# Nanobody mutations at the surface of 6-carboxy-5,6,7,8-tetrahydropterin synthase

The target was 6-carboxy-5,6,7,8-tetrahydropterin synthase from Bdellovibrionota.

Target sequence: MSEFKGFFRIQIRKEALKFSSAHMTVFADGTKENLHGHNYRTVVKLEFERFSLAEMLPFADLKAEMRKICAEWDEKVLLPAECPLLKLSSAANDASVDFELCGKRYVLPKDEVVFLPVDNVTTETLAKLFAERMAAALSRSALERAKVRSLEATVEEMLGQGASYVVAL

Starting nanobody, numbered sequentially rather than by an antibody scheme: QVQLVESGGGLVQAGGSLRLSCVVSGSVSSILMMGWYRQAPGKQRELVAAIFGSGRTHYVDSVKGRFTISKDNAKKTVYLQMNSLKPEDTADYFCNLITNDGRAYNVWGQGTQVTVSS

Predicted complex (target, then binder):
Amino acid sequence: MSEFKGFFRIQIRKEALKFSSAHMTVFADGTKENLHGHNYRTVVKLEFERFSLAEMLPFADLKAEMRKICAEWDEKVLLPAECPLLKLSSAANDASVDFELCGKRYVLPKDEVVFLPVDNVTTETLAKLFAERMAAALSRSALERAKVRSLEATVEEMLGQGASYVVAL
Amino acid sequence: QVQLVESGGGLVQAGGSLRLSCVVSGSVSSILMMGWYRQAPGKQRELVAAIFGSGRTHYVDSVKGRFTISKDNAKKTVYLQMNSLKPEDTADYFCNLITNDGRAYNVWGQGTQVTVSS
Repeated sequence: MSEFKGFFRIQIRKEALKFSSAHMTVFADGTKENLHGHNYRTVVKLEFERFSLAEMLPFADLKAEMRKICAEWDEKVLLPAECPLLKLSSAANDASVDFELCGKRYVLPKDEVVFLPVDNVTTETLAKLFAERMAAALSRSALERAKVRSLEATVEEMLGQGASYVVAL
Repeated sequence: QVQLVESGGGLVQAGGSLRLSCVVSGSVSSILMMGWYRQAPGKQRELVAAIFGSGRTHYVDSVKGRFTISKDNAKKTVYLQMNSLKPEDTADYFCNLITNDGRAYNVWGQGTQVTVSS
């Protein structure tokens, strides 16, 4: 044993693990931003207690899940399905989404829109959703064998500005 | 492919109650939100109540405390319990849902009429 207590941390931060999306933050007074976009970057960190050949974490599986989420959100308008100020209209056809957000109307191609299970699309809610999906996708036995303590996902909308969410495991 | 069928509307006296049902049929991948909207003659459709995948609910102020939205996942059904009905609740009521099958999706039902007499 050592005189110090410690744990291991791995970090996955790759230039390809990014997505470009448009969104509108909703404010408490019922107003919102205009539609605009960011080039988001993602980072995942795991903290764990055991490192050995028998307990090695599958980096390829982590990267694959990160790529999957990024691909799902890339080049999309992200809408908050749980936002009370989001009102949907009857579709004029199967190819479009017609909606109002904070009283402003939008009609967008259906395949350019993703609805997320959040009440607001912000770096904070994106980080939480990303972290929860990452944690859900990992093998429970692999997490237990390595004694993984936490998974953290970070979503940055620009260098030096972003949010992180930590799932305790 | 996905269909919504509303039922439970009718004529009721002020102070009465009705329970609306909306049955979801067809292949549904993921439901993010189920909601009730209403449209009175000559007015715009307005959201009345919503229930989200998280179980969280939302109500417009005019129905808070009187209406309750709920769901039964096994029956793929959403309900709107309407108590203490007022003449201003008279409208066509429409069920709506948002699904996620990898694309945006917005589905509406045909509506059910609610008439509240004074």

All structures were generated by computer, and every effect on binding was predicted from those models rather than measured.

Candidate 1 carried Gly53Lys + Arg56Tyr in the binder's CDR2. Gly53 had grazed the target's loop residue Glu82, while Arg56 had formed a salt bridge with that glutamate and a hydrogen bond to its backbone. Swapped into the starting design, the pair impaired predicted binding. No reliable binding geometry emerged. Crowding at position 53 or loss of the arginine's contacts could have contributed, and the starting design was kept.

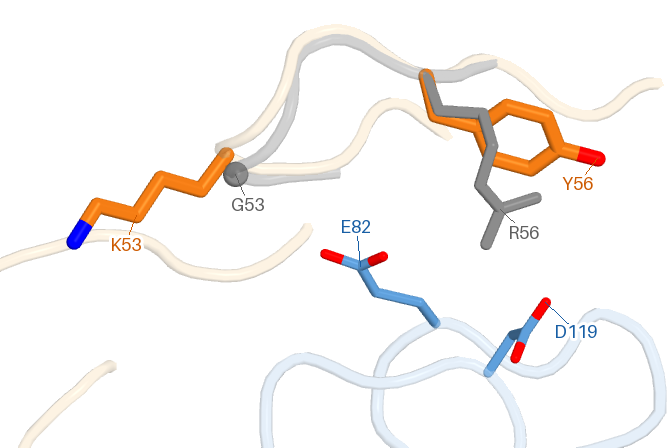
Gly53Lys + Arg56Tyr, laid onto the earlier design's pose near target Glu82 and Asp119, with old side chains gray, new ones orange and target residues blue. The close-ups each come from a single predicted structure, whose polar contacts are dashed; a bond that most other predictions lack is treated as absent in the text.

Candidate 2 carried Ile98Leu in CDR3, where isoleucine had rested against the target's Ala81, Leu88 and Phe115. For this variant, the predicted affinity improved. Leucine gave up Ala81 but stayed against Leu88 and Phe115, both on target strands. Moving the side chain's branch one carbon outward probably suited this hydrophobic patch, and Leu98 was carried forward.

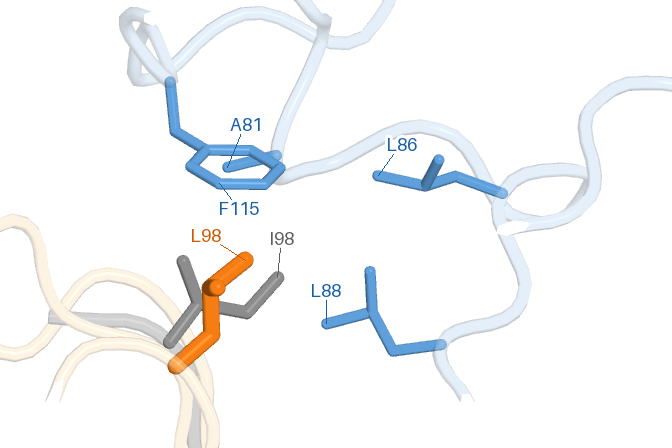
Ile98Leu with target Ala81, Leu86, Leu88 and Phe115.

Candidate 3 combined Phe52His + Asn106Phe. In CDR2, Phe52 had lain against the target's Glu82, and in CDR3, Asn106 had hydrogen-bonded to the backbone of target Ser89. Scoring the pair suggested much poorer binding than for the best design so far. The model could not place the variant with confidence. Phenylalanine lacks asparagine's hydrogen-bonding amide, and histidine offers a smaller, more polar ring, so either mutation might have been costly.

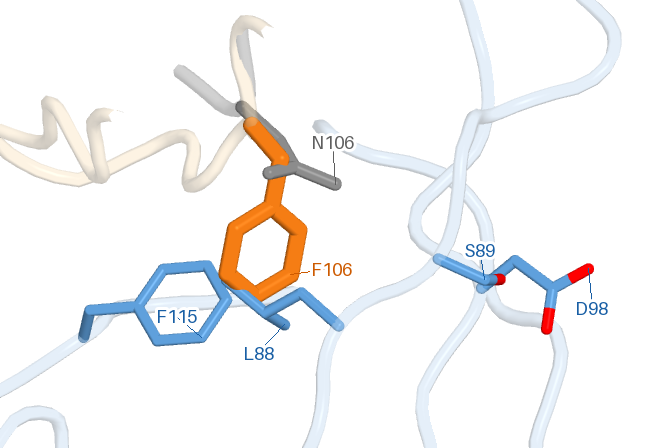
Asn106Phe, laid onto the earlier design's pose, with target Leu88, Ser89, Asp98 and Phe115.

Candidate 4 carried Phe52Asn + Asn106Ser, again replacing the ring beside target Glu82 and the amide bonded to the target's Ser89 backbone. Introduced into the best design so far, these mutations greatly impaired predicted binding, and the pose was uncertain. Asparagine removed the aromatic surface at position 52, while serine, though polar, may have been too short to reach the target strand. Their effects could not be separated.

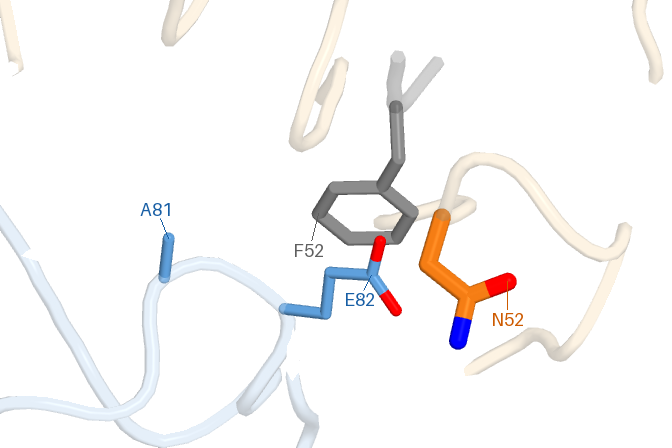
Phe52Asn with target Ala81 and Glu82.

Candidate 5 paired Gly53His + Asn106Ser. The glycine had been in marginal contact with target Glu82, and the asparagine bonded to the backbone of target Ser89. The expected affinity declined steeply, with no dependable model of the complex. A second large loss involving Asn106Ser cast suspicion on that mutation, although a ring in place of glycine could also have disturbed CDR2.

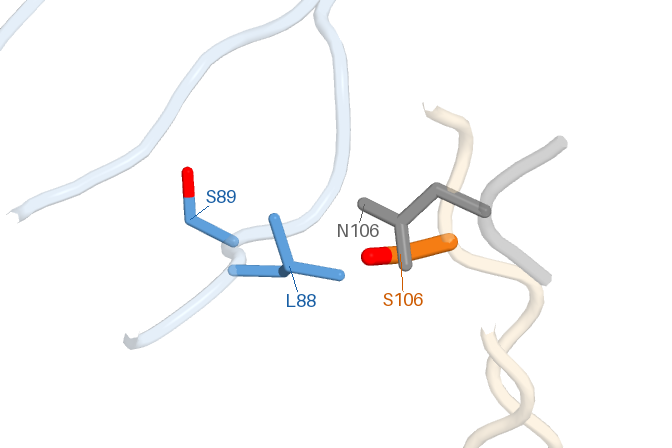
Asn106Ser, laid onto the earlier design's pose, with target Leu88 and Ser89.

Candidate 6 carried Tyr105Leu in CDR3, where tyrosine had only brushed Lys110, a helix residue of the target. Scoring this mutation suggested poorer binding. The variant had no well-defined pose, and so light an original contact explained little. Possibly a purely aliphatic side chain was a poor neighbor for the charged lysine. Tyr105 stayed.

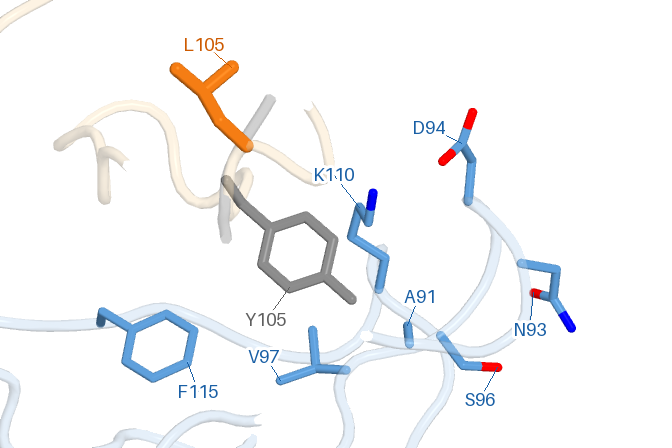
Tyr105Leu amid target residues including Asp94, Val97, Lys110 and Phe115.

Candidate 7 carried Tyr105Arg, replacing the same tyrosine at the edge of target Lys110. Placed in the best design so far, the mutation impaired predicted binding. The geometry was again unresolved, so no new contact could be trusted. Repulsion between the positively charged arginine and lysine was a plausible cause.

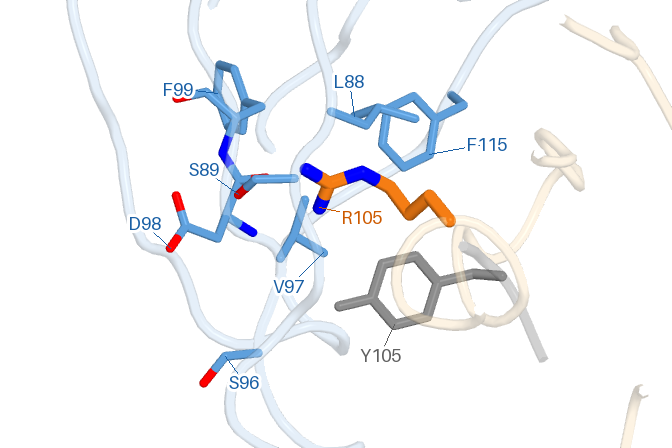
Tyr105Arg, laid onto the earlier design's pose, with target residues including Ser89, Val97, Asp98 and Phe115.

Candidate 8 carried Leu98Asn, at the CDR3 position that had nestled against the target's Leu88 and Phe115. For this variant, the computed affinity fell sharply, and no credible pose was found. Asparagine resembles leucine in shape, but its amide sheds water at a cost that hydrophobic neighbors cannot repay. The result implied that position 98 needed nonpolar character as well as fit.

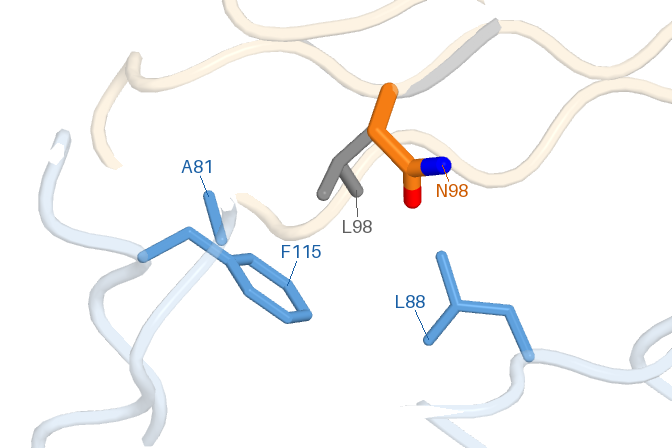
Leu98Asn, laid onto the earlier design's pose, with target Ala81, Leu88 and Phe115.

Candidate 9 combined Met33Trp + Asn106Trp. Met33, in CDR1, had skimmed the target's Ala81, and Asn106 had held the backbone of target Ser89. Scoring the pair suggested far poorer binding. The complex could not be modelled reliably. The bulky indole rings may have prevented a close approach, and the amide at position 106 was missing once more. The best design so far remained candidate 2.

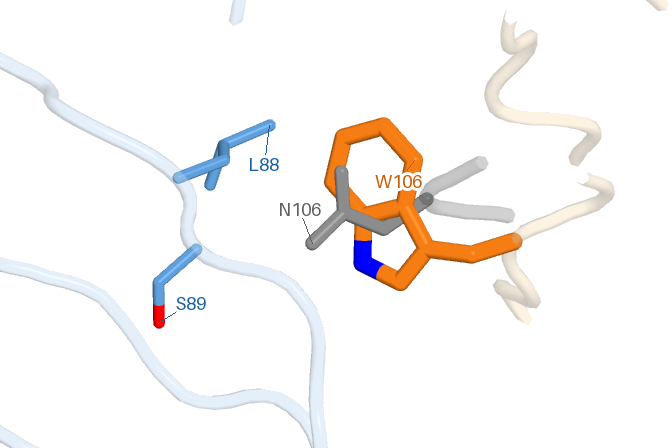
Asn106Trp with target Leu88 and Ser89.

Candidate 10 carried Leu32Ile in CDR1, where leucine had packed against the target's Ala81, Phe115 and Pro117. Swapped into the best design so far, it impaired predicted binding and left the pose in doubt. The two residues are similarly hydrophobic, so shape was the likely issue. Isoleucine branches next to the backbone and may have filled this site less well, the opposite of what an exchange based on hydrophobicity alone would assume.

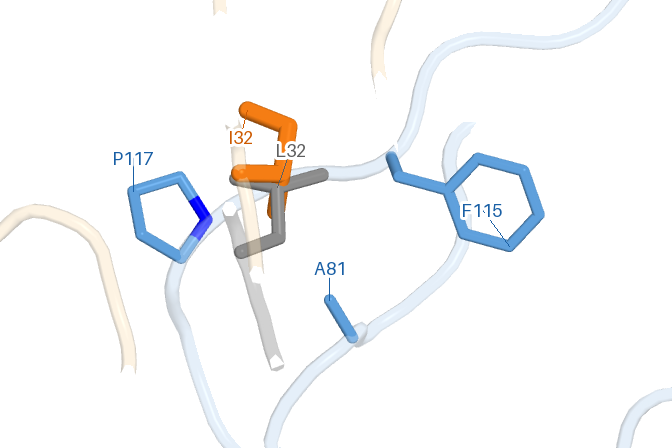
Leu32Ile with target Ala81, Phe115 and Pro117.

Candidate 11 carried Ser54Glu in CDR2, where serine had made glancing contact with target Glu82. For this variant, the predicted affinity declined. The new carboxylate lay close to that of Glu82. A longer side chain bearing the same charge as its neighbor probably suited the site less well than a small, neutral one, and serine was retained.

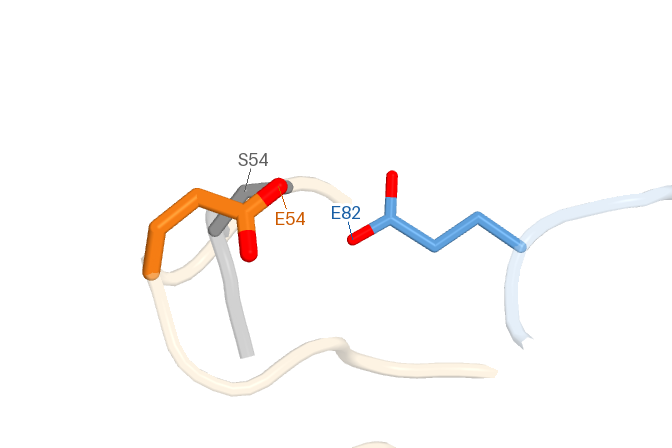
Ser54Glu with target Glu82.

Candidate 12 carried Phe52Tyr, adding a hydroxyl to the CDR2 ring that had lain against target Glu82. Scoring it suggested much better binding. Tyrosine packed against the target's Ala81 as well as Glu82, and the backbone of binder Ser54 gained a hydrogen bond to Glu82, while framework Trp108 lost one to the target's Ser89 backbone. No bond was identified for the hydroxyl itself, so the gain may have come from a better seating of CDR2 on the target loop. Tyr52 was carried forward.

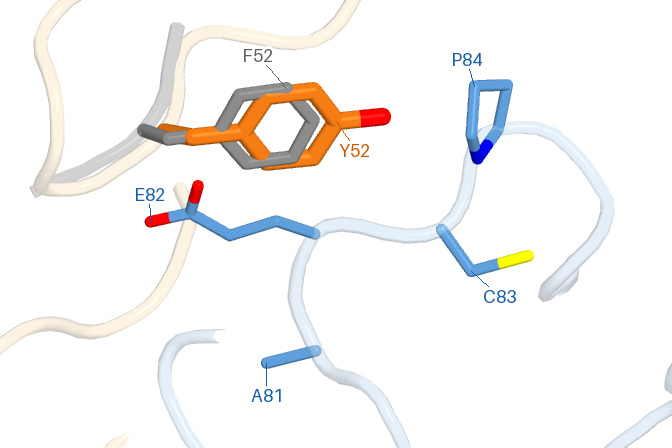
Phe52Tyr with target Ala81, Glu82, Cys83 and Pro84.

Candidate 13 carried Leu32Arg + Tyr52Phe. Leu32 had contacted the target's Ala81, Phe115 and Pro117, and Tyr52 its Ala81 and Glu82. Introduced into the best design so far, the pair severely impaired predicted binding, and no trustworthy pose resulted. Restoring phenylalanine undid the preceding gain. Arginine may have added a penalty by bringing charge into a nonpolar site, but its share was unknown.

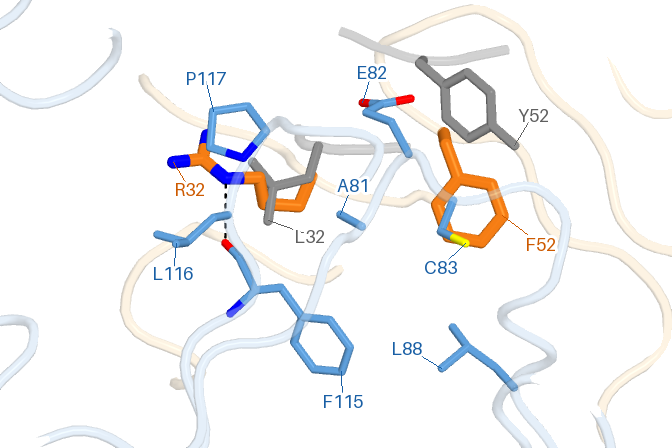
Leu32Arg + Tyr52Phe with target residues including Ala81, Glu82, Phe115 and Pro117.

Candidate 14 combined Leu32Val + Asn106Leu. Leu32 had spanned the target's Ala81, Phe115 and Pro117, while Asn106 had touched target Leu88 and bonded to the Ser89 backbone. The modelled affinity dropped greatly. Valine kept Ala81 and Pro117 but no longer reached Phe115, and Leu106 kept Leu88 without the hydrogen bond. Elsewhere, binder Ser54 lost its bonds to Glu82, and binder Leu98 lost a contact it had regained with Ala81. These scattered losses suggested that the whole binder had shifted, and both mutations were discarded.

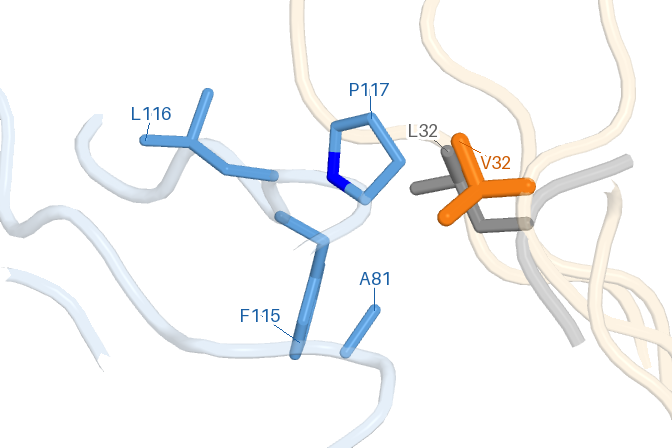
Leu32Val with target Ala81, Phe115, Leu116 and Pro117.

Candidate 15 carried Thr99Ser + Tyr105Glu in CDR3. Thr99 had made no consistent contact with the target, and Tyr105 had only grazed its Lys110. Scoring the pair suggested better binding. Glu105 formed a salt bridge with Lys110, and Ser99 lightly touched target Phe115. Binder Arg103 also gained a salt bridge with target Asp94 and packed against Lys110. Charge complementarity would fit the earlier results for leucine and arginine at position 105, although neither mutation was tested alone. Both were carried forward.

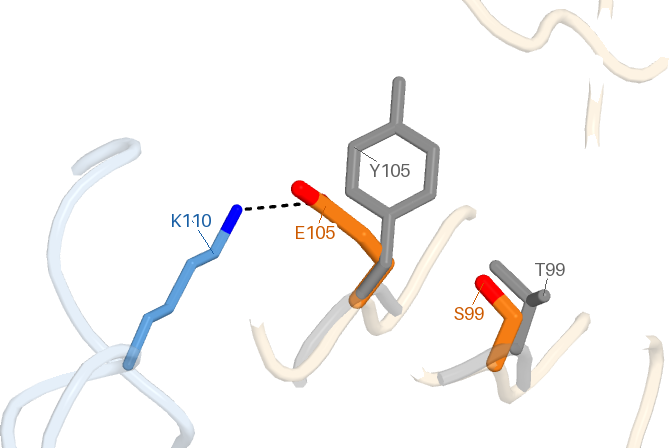
Thr99Ser + Tyr105Glu with target Lys110.

Candidate 16 carried Met33Gln + Arg56Lys. Met33 in CDR1 had scarcely reached the target's Ala81, and Arg56 in CDR2 had formed a salt bridge with its Glu82. Swapped into the best design so far, the pair boosted predicted binding. Gln33 hydrogen-bonded to the Ala81 backbone, framework Tyr37 came to rest against target Leu88, and Lys56 made no lasting contact. Glutamine's amide, which can pair with an exposed loop backbone, may have helped, and the salt bridge appeared dispensable in this setting. The two mutations were kept together.

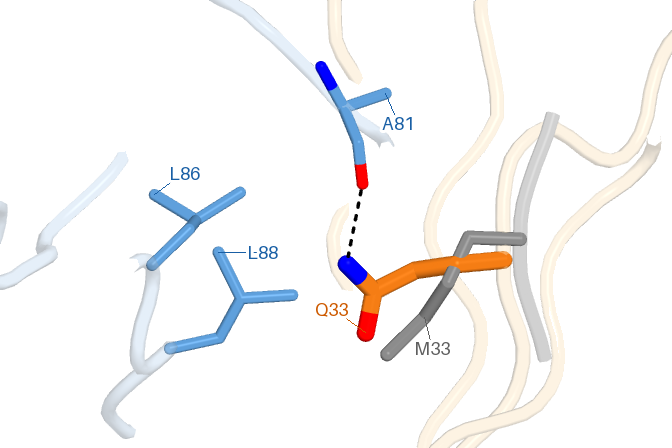
Met33Gln with target Ala81, Leu86 and Leu88.

Candidate 17 carried Ser54Arg, replacing a CDR2 serine that now bonded to target Glu82 through both its backbone and its side chain. For this variant, the expected affinity declined. Arginine lost those bonds and lay near the target's like-charged Lys128. Binder Gln33 also lost its bond to Ala81, although binder Leu98 picked up contact with that residue. Since long side chains of either charge had fared worse here, the site seemed to favor serine's short reach and hydroxyl.

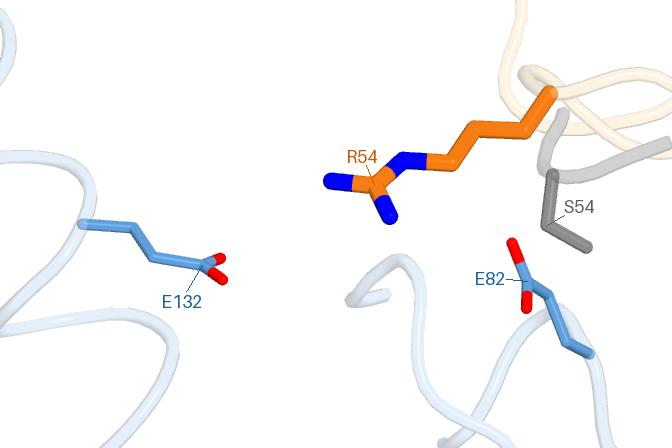
Ser54Arg with target Glu82 and Glu132.

Candidate 18 combined Arg103Pro + Ala104Met in CDR3, where Arg103 had leaned on the target's Lys110 and Ala104 on its Phe115. Scoring the pair suggested essentially unchanged binding. Proline made no steady contact, while methionine extended across the target's Val97, Lys110 and Phe115. Added packing at one position may have offset the loss at the other, and the pair was not adopted.

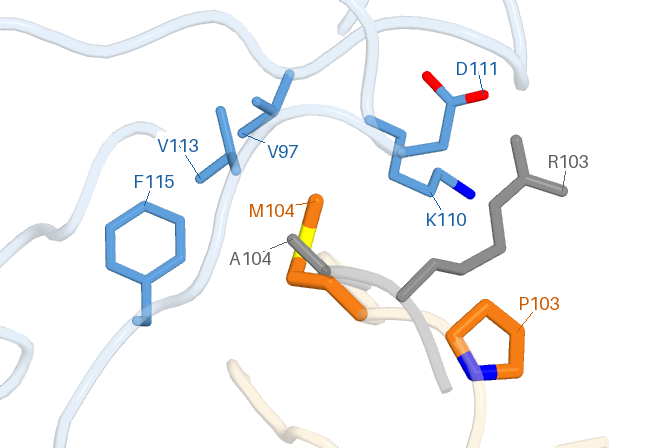
Arg103Pro + Ala104Met with target Val97, Lys110, Asp111, Val113 and Phe115.

The best design overall was candidate 16, which differed from the start by Met33Gln + Phe52Tyr + Arg56Lys + Ile98Leu + Thr99Ser + Tyr105Glu. It was predicted to bind far better than the starting nanobody, and its interface was modelled with confidence.

Final sequence: QVQLVESGGGLVQAGGSLRLSCVVSGSVSSILQMGWYRQAPGKQRELVAAIYGSGKTHYVDSVKGRFTISKDNAKKTVYLQMNSLKPEDTADYFCNLLSNDGRAENVWGQGTQVTVSS

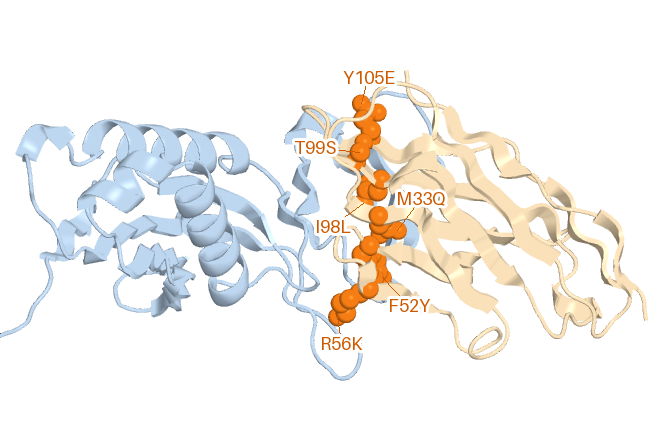
The whole final complex, with the target pale blue, the binder pale orange and side chains that differ from the start shown as orange spheres.

The predictions favored a binder that covered the target's hydrophobic patch with well-fitted aliphatic side chains. Leucine was preferred to isoleucine both at binder position 98, against Leu88 and Phe115, and at position 32, against Ala81, Phe115 and Pro117. Binder Tyr37, Asn96 and Trp108 added packing on Leu88, and Ala104 on Phe115.

Around that patch, the models favored neutral polar groups that could reach the target's backbone. Binder Gln33 bonded to the backbone of Ala81, Tyr37 to that of Leu88, Asn100 to that of Phe115 and Asn106 to that of Ser89. Every candidate that replaced Asn106 fared far worse in the predictions, though each carried a second mutation. At the target's Glu82 loop, the preferred arrangement was tyrosine at binder position 52, the largest gain from a single mutation, followed by small Gly53 and Ser54 as hydrogen-bond partners. Opposite target Lys110, the favored design placed glutamate at position 105, introduced alongside Ser99.

The predictions argued against a polar residue at binder position 98, branching next to the backbone at 32, long charged side chains at 54, and leucine or arginine at 105. Less directly, they discouraged enlarging Gly53, shrinking the ring at 52 or giving up the amide at 106.